Student: Our target is a RelE/ParE family toxin from a type II toxin-antitoxin system in the Bacteroidota/Chlorobiota group. The site is a largely hydrophobic patch of strands and helix, edged with polar and charged residues, and the binder is a nanobody.

Target sequence: MKHVGVDQYWQRHDRLSPAIRKLVEHNFSVIKEYPNHPLLRLKKIDGIWSMRIGSRHRALAIEDGDTIIWFWIGTYRQYLKFIH

Starting nanobody: QVQLQESGGGLVQPGGSLRLSCAASGFNSSMKAVGWFRQAPGKEREFVAASSRSGGSTNYADSVKGRFTISTDNAKNTVYLQMNSLNSGDTAVYYCAAKPGSSQNYSLEEFYAYWGQGTQVTVSS

Backbone model:
């Protein structure tokens, strides 16, 4: 399973604090070895992946073939706007 | 792979009309809507209009209501933006974009996963 981020994802990612960016890096390293690790809280609904980044952030991705494409990262409050 | 290509931009006189097209390919079932955004020089990109792929839901920015109409041709996987009564405030690069998920928060550009390269619309005075 290949993971890629689109330009808009990296633009939002790069505006995060250094601490949150380190959590992102850690969580993607965990996905490689333990994709079902409970702290990631990976959920897939209707082809849309959600991953927890610390207590206050989420990242979103879609599947496109064998590739997971990350298109958004933000706060949990912003994420609630996506699912409602 | 999802790909979007805009066409139909150009130079038009005030009061004139243009029809933009967004040809889509490679859509999967998670892509639920297509939207149009625009960006004028020196300004932030703004929402224009969006339509669900099912055709049951549309939304328009207040600044274009009554002048612009979004429509779809499912046989061609193409979304159209008919722009009437154009004025100088409509001069911008117009982008189409695809949104996953069933929520109807069409104006929030951050939730659009795929974007076209844009087409220039210029309304000359």
């Amino acid at each position: 399973m290949k993971h890629v981020g689109v330009d808009q994802y990296w633009q939002r990612h790069d505006r995060l604090s250094p601490a949150i960016r380190k959590l992102v890096e850690h969580n993607f390293s965990v996905i490689k070895e333990y994709p079902n690790h409970p702290l990631l809280r990976l959920k897939k609904i209707d082809g849309i992946w959600s991953m927890r980044i610390g207590s206050r952030h989420r990242a979103l991705a879609i599947e496109d073939g064998d590739t997971i494409i990350w298109f958004w990262i933000g706060t949990y409050r912003q994420y609630l706007k996506f699912i409602h | 792979q999802v790909q979007l290509q805009e066409s139909g931009g150009g130079l038009v006189q005030p009061g004139g009309s243009l029809r933009l097209s967004c040809a889509a390919s490679g859509f999967n079932s998670s892509m639920k809507a297509v939207g149009w955004f625009r960006q004028a020089p020196g300004k932030e990109r703004e929402f224009v209009a969006a339509s669900s792929r099912s055709g049951g839901s549309t939304n328009y920015a207040d600044s274009v209501k009554g002048r612009f109409t979004i429509s779809t041709d499912n046989a061609k996987n193409t979304v159209y933006l008919q722009m009437n009564s154009l004025n100088s405030g409509d001069t911008a690069v117009y982008y189409c974009a695809a949104k996953p998920g069933s929520s109807q928060n069409y104006s929030l550009e951050e939730f659009y996963a795929y974007w076209g390269q844009g087409t220039q619309v210029t309304v000359s005075s």

Tutor: The structures and binding effects are all computed rather than measured, so they may be mistaken. Numbering runs sequentially along each chain, without an antibody scheme, and every mutation is in the binder.

Student: What happens with N105M and Y112T, both in the CDR3 loop?

Tutor: That variant ranks far worse than the start. Originally, binder Asn105 hydrogen-bonds to the backbone of target Lys81, and the backbone of binder Tyr112 bonds to target Gln8. The variant cannot be placed reliably on the target. Losing either the amide or the aromatic ring could be responsible.

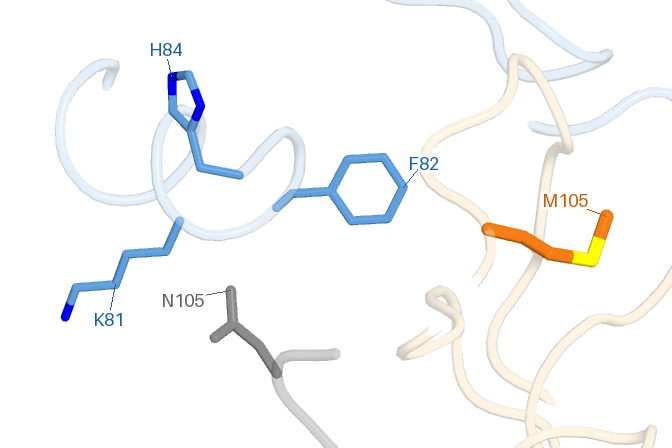
N105M overlaid on the earlier pose near target Lys81, Phe82 and His84, with the old side chain gray, the new one orange and target residues blue. The close-ups each come from a single predicted structure, whose polar contacts are dashed; the discussion ignores those that don't recur across predictions.

Student: How about S30Q in CDR1 with E110F in CDR3?

Tutor: Computed binding goes down sharply. In the starting design, binder Ser30 rests against target Gly47, and binder Glu110 against target Trp72. Both replacements are bulkier and one removes a charge, but no dependable pose emerges to show which matters.

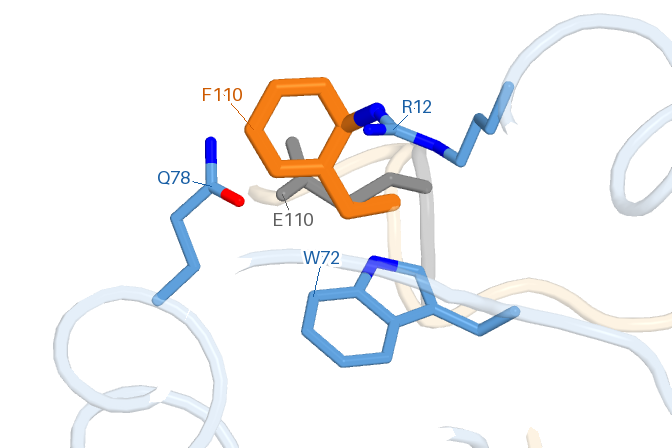
E110F with target Arg12, Trp72 and Gln78.

Student: And S30M, K32H, P100I and S103L together?

Tutor: A large predicted loss, with the pose again uncertain. Besides changing Ser30, this removes binder Lys32, which forms a salt bridge with target Asp46, and Ser103, which bonds to the backbone of target Phe82. It also replaces Pro100, nestled among target Ile48, Ile62, Phe71 and Phe82. No single mutation can take the blame.

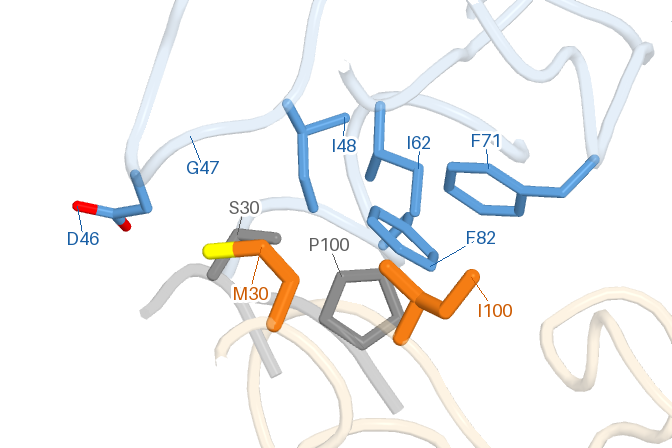
P100I and S30M with target Asp46, Gly47, Ile48, Ile62, Phe71 and Phe82.

Student: What does Y112Q do alone?

Tutor: It scores far below the start and has no reliable placement. Binder Tyr112 bonds to target Gln8 through its backbone, which glutamine also has, so that contact doesn't explain the result. The ring may help hold CDR3 in shape.

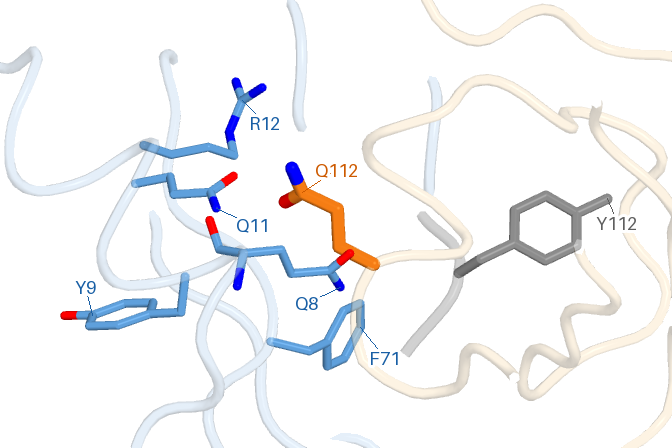
Y112Q overlaid on the earlier pose near target Gln8, Tyr9, Gln11, Arg12 and Phe71.

Student: What about its neighbors, with A113S and Y114F?

Tutor: They are expected to hurt badly. Binder Ser113 still touches target Phe71, but brings a polar group to a greasy surface. Phe114 lacks the hydroxyl for Tyr114's hydrogen bond to target Asp64, and trades target Ile69 for Val6 and Phe71. Although new backbone bonds appear elsewhere, binder Met31 and Pro100 lose hydrophobic contacts. Either mutation could be at fault.

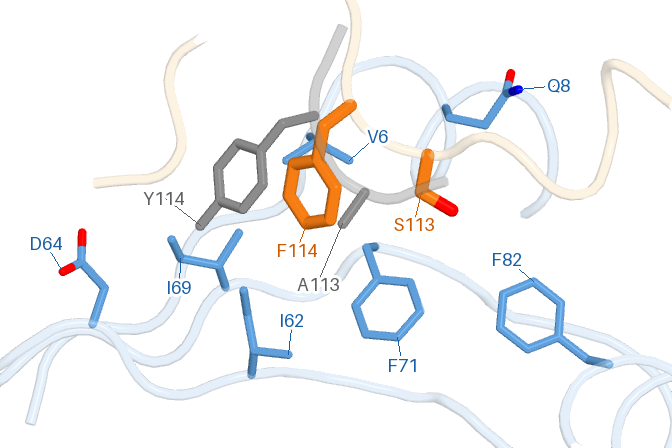
Y114F and A113S with target Val6, Ile62, Asp64, Ile69 and Phe71.

Student: How do Q104K and A113V fare?

Tutor: This variant ranks better and becomes the best design so far, so both mutations carry forward. Where binder Ala113 reaches only target Phe71, valine also reaches Ile62. Binder Glu110 gains a salt bridge to target Arg12, while binder Leu108 leaves target Lys81. Position 104 has no lasting contact before or after, so valine's hydrophobic fit is a plausible explanation, though it isn't isolated.

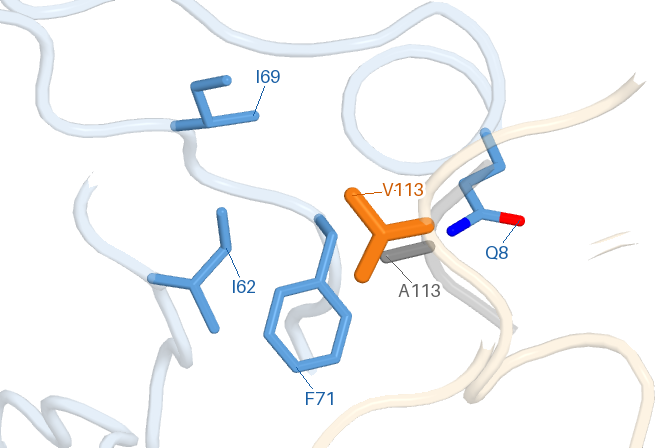
A113V with target Gln8, Ile62, Ile69 and Phe71.

Student: Does adding S107G change anything?

Tutor: Computed binding stays about level, and the mutation is not kept. Neither serine nor glycine at this CDR3 position steadily touches the target.

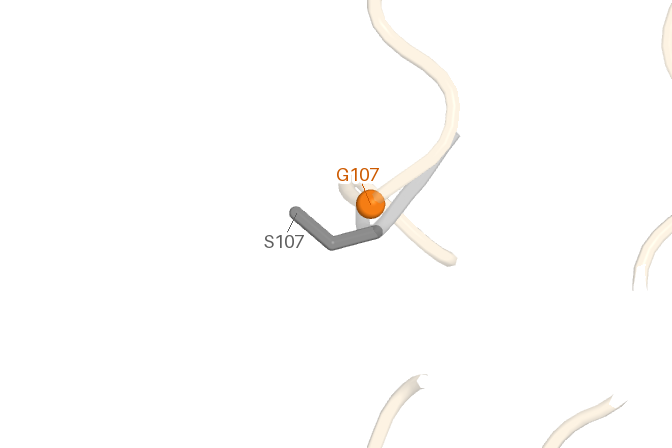
S107G, with no target residue near enough to draw.

Student: Suppose S107G comes with N28S, S54D and K104Q?

Tutor: It ranks about the same, so the best design so far stands. Binder Asn28's hydrogen bond to the backbone of target Glu63 dwindles to a glancing touch with serine, and binder Asn105 picks up contact with target Phe82. The other mutated positions, including 54 in CDR2, make no persistent contact. That hydrogen bond appears dispensable.

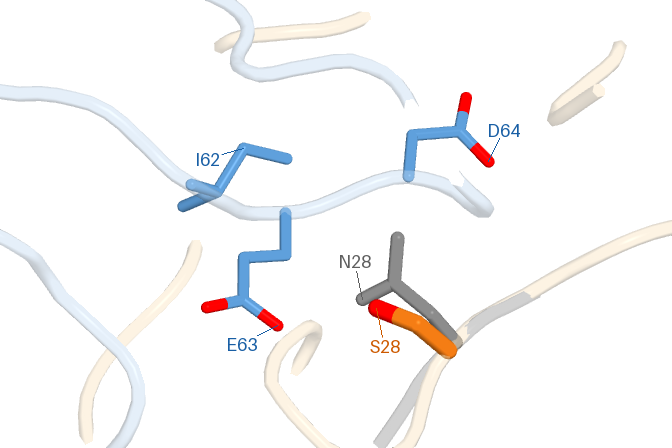
N28S with target Ile62, Glu63 and Asp64.

Student: What about K99R, near the beginning of CDR3?

Tutor: A predicted gain, and it joins the best design so far. Binder Lys99 has no steady partner on the target, whereas arginine lies against target Phe82 and hydrogen-bonds to its backbone. The charge is unchanged, so arginine's reach and flat guanidinium group probably make the difference. Binder Lys104 also gains a backbone-to-backbone bond with target His84, and Leu108 returns to target Lys81, while binder Ser102 and Asn105 lose their bonds to target Asp46 and Phe82, respectively.

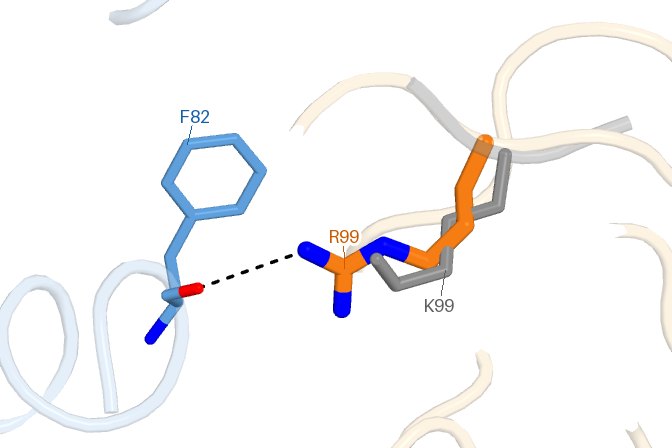
K99R with target Phe82.

Student: How does Y112I do in that design?

Tutor: It ranks far worse. Isoleucine keeps the backbone bond to target Gln8, but the binder shifts and its Lys104 loses the bond to target His84. As with threonine and glutamine here, the ring is gone, which fits the idea that tyrosine supports the loop's position.

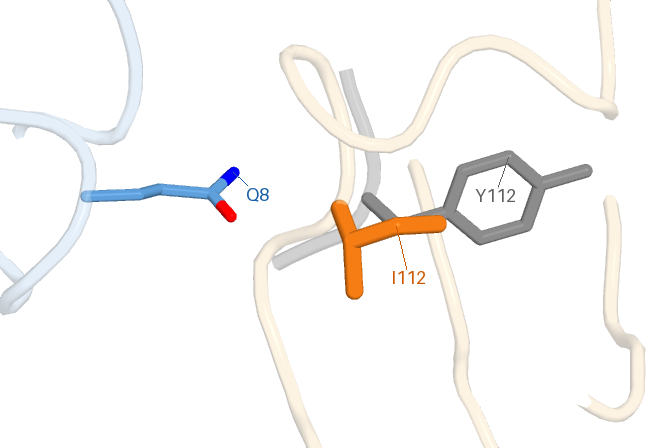
Y112I with target Gln8.

Student: And N28T, M31I, N105Y and S107G as a group?

Tutor: Computed binding goes up, and all four enter the best design so far. Binder Thr28 only grazes target Glu63, where asparagine made a hydrogen bond. Ile31 gives up methionine's contact with target Ile62, Tyr105 loses a faint touch on target His84, and Gly107 remains out of contact. Elsewhere, binder Lys32 regains its salt bridge with target Asp46, and binder Phe111 reaches target Leu60. The benefit may therefore be indirect, and cannot be assigned to one mutation.

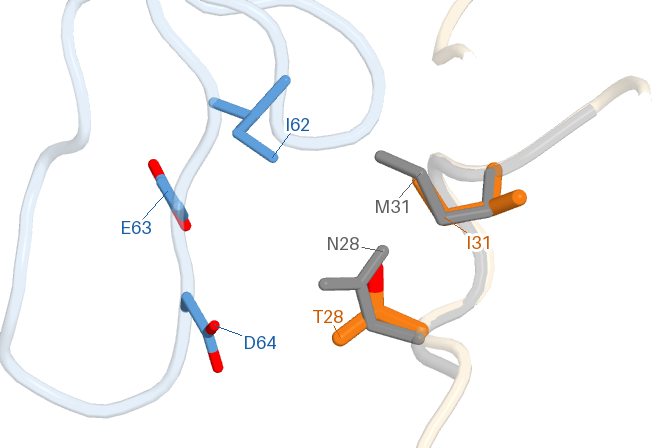
N28T and M31I with target Ile62, Glu63 and Asp64.

Student: What comes of S30K?

Tutor: It scores below the best design so far. Lysine keeps serine's contact with target Gly47 and adds Ile62 and Glu63. However, binder Lys32 loses its salt bridge, and binder Val113 loses target Ile62. A long side chain here seems to disturb more useful interactions.

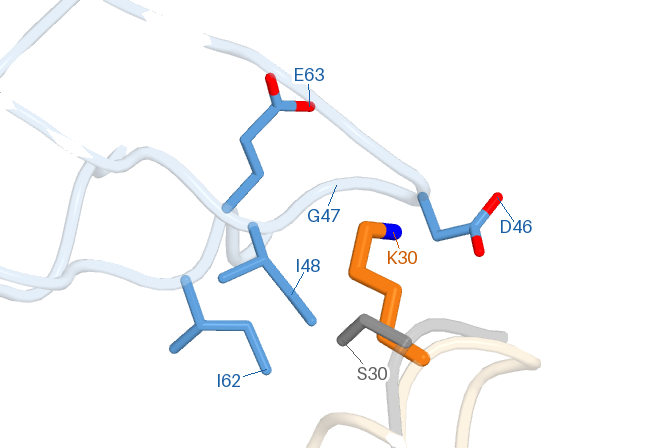
S30K with target Asp46, Gly47, Ile48, Ile62 and Glu63.

Student: How about E110W with Y114N?

Tutor: The predicted loss is large, and no trustworthy pose remains. Binder Glu110 has been pairing with target Arg12, both touching and hydrogen-bonding to Trp72, and bonding through its backbone to Gln8. Binder Tyr114 has been spanning target Ile62 and Asp64. Tryptophan cannot form the salt bridge, and asparagine is probably too short to stand in for tyrosine, so both may contribute.

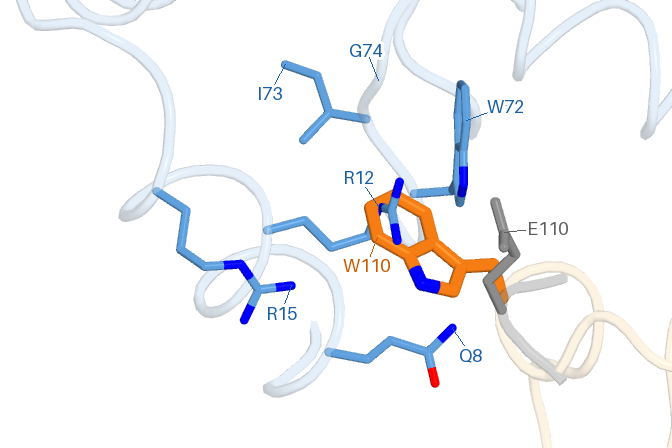
E110W overlaid on the earlier pose near target Gln8, Arg12, Arg15 and Trp72.

Student: What of S52T, K104L, Y105D and G107S?

Tutor: That combination is expected to hurt. Binder Leu104 preserves the backbone bond to target His84, Asp105 just brushes that histidine, and positions 52 and 107 still have no steady contact. However, binder Arg99 and Glu110 lose their hydrogen bonds to target Phe82 and Gln8, respectively. CDR3 may be settling differently, though the responsible mutation is unclear.

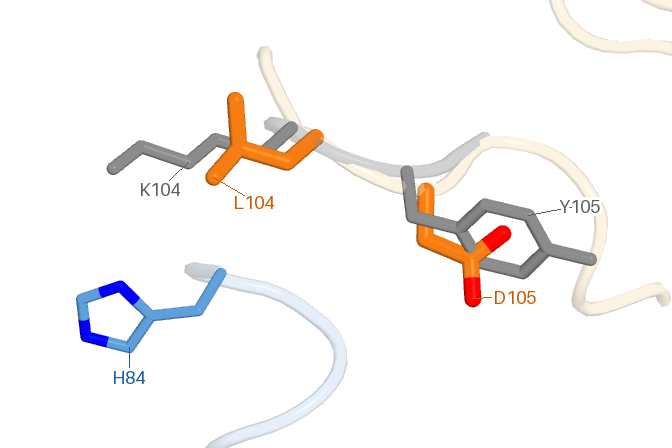
K104L and Y105D with target His84.

Student: Where does R99I with F111L land?

Tutor: Far below the best design so far, with no convincing pose. Isoleucine cannot reproduce binder Arg99's side-chain bond to target Phe82. Binder Phe111 sits among target Leu60, Trp72, Lys81 and Phe82, a space that the smaller leucine may fill poorly. The two effects cannot be separated here.

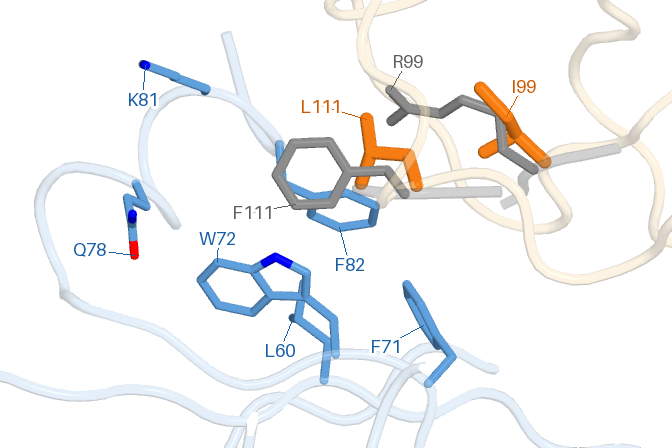
F111L and R99I overlaid on the earlier pose near target Leu60, Phe71, Trp72, Gln78, Lys81 and Phe82.

Student: And V113Y?

Tutor: Computed binding goes down steeply. Tyrosine keeps valine's contacts with target Ile62 and Phe71 and adds Val6 and Ile69. Yet binder Tyr114 loses its bond to target Asp64, and binder Ser30 leaves target Gly47. The ring is probably too large to fit without displacing other parts of the binder.

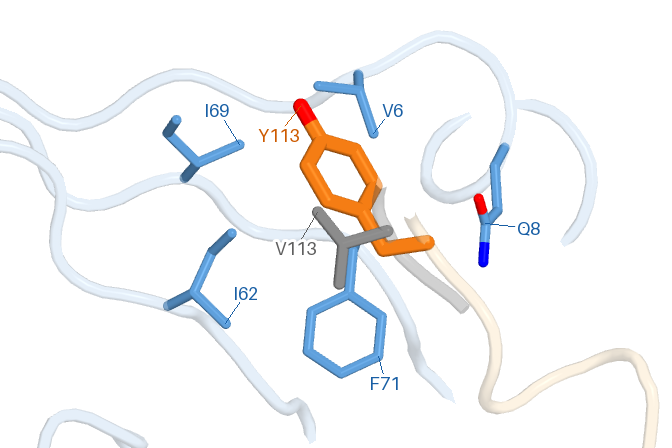
V113Y with target Val6, Gln8, Ile62, Ile69 and Phe71.

Student: Which design is best overall?

Tutor: The one carrying N28T, M31I, K99R, Q104K, N105Y, S107G and A113V. It ranks far better than the start, and its interface is predicted with confidence.

Final nanobody: QVQLQESGGGLVQPGGSLRLSCAASGFTSSIKAVGWFRQAPGKEREFVAASSRSGGSTNYADSVKGRFTISTDNAKNTVYLQMNSLNSGDTAVYYCAARPGSSKYYGLEEFYVYWGQGTQVTVSS

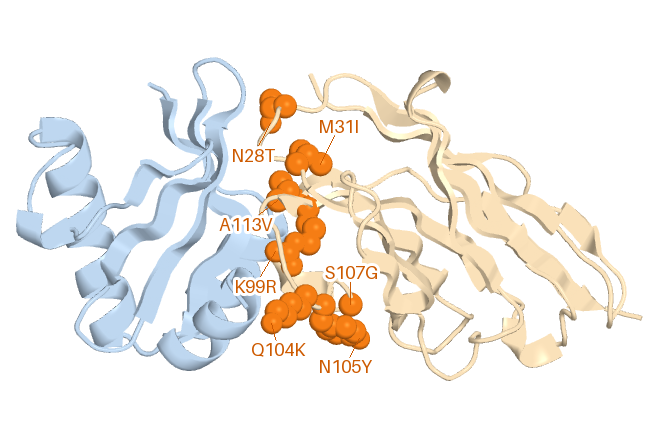
The whole final complex, with the target pale blue, the binder pale orange and side chains that differ from the start as orange spheres.

Student: So what does this target want from a binder?

Tutor: The predictions favor a CDR3 that covers the hydrophobic patch with closely fitting side chains. Binder Pro100 lies among target Ile48, Ile62, Phe71 and Phe82, aromatic Phe111 sits by target Leu60 and Trp72, and a compact hydrophobe such as Val113 meets target Ile62 and Phe71.

Around that core, they favor matched polar partners: binder Arg99 for the backbone of target Phe82, Glu110 for target Arg12 and Trp72, Tyr114 for target Asp64, and Lys32 for target Asp46. Of these, only Arg99 is supported by a mutation made alone. Binder position 104 bonds through its backbone, and 28 and 107 appear tolerant of the small residues tried.

They disfavor replacing binder Tyr112, even though its bond to the target comes from the backbone, and they disfavor a long side chain at 30 or a bulky ring at 113, where added contacts come at the expense of existing ones.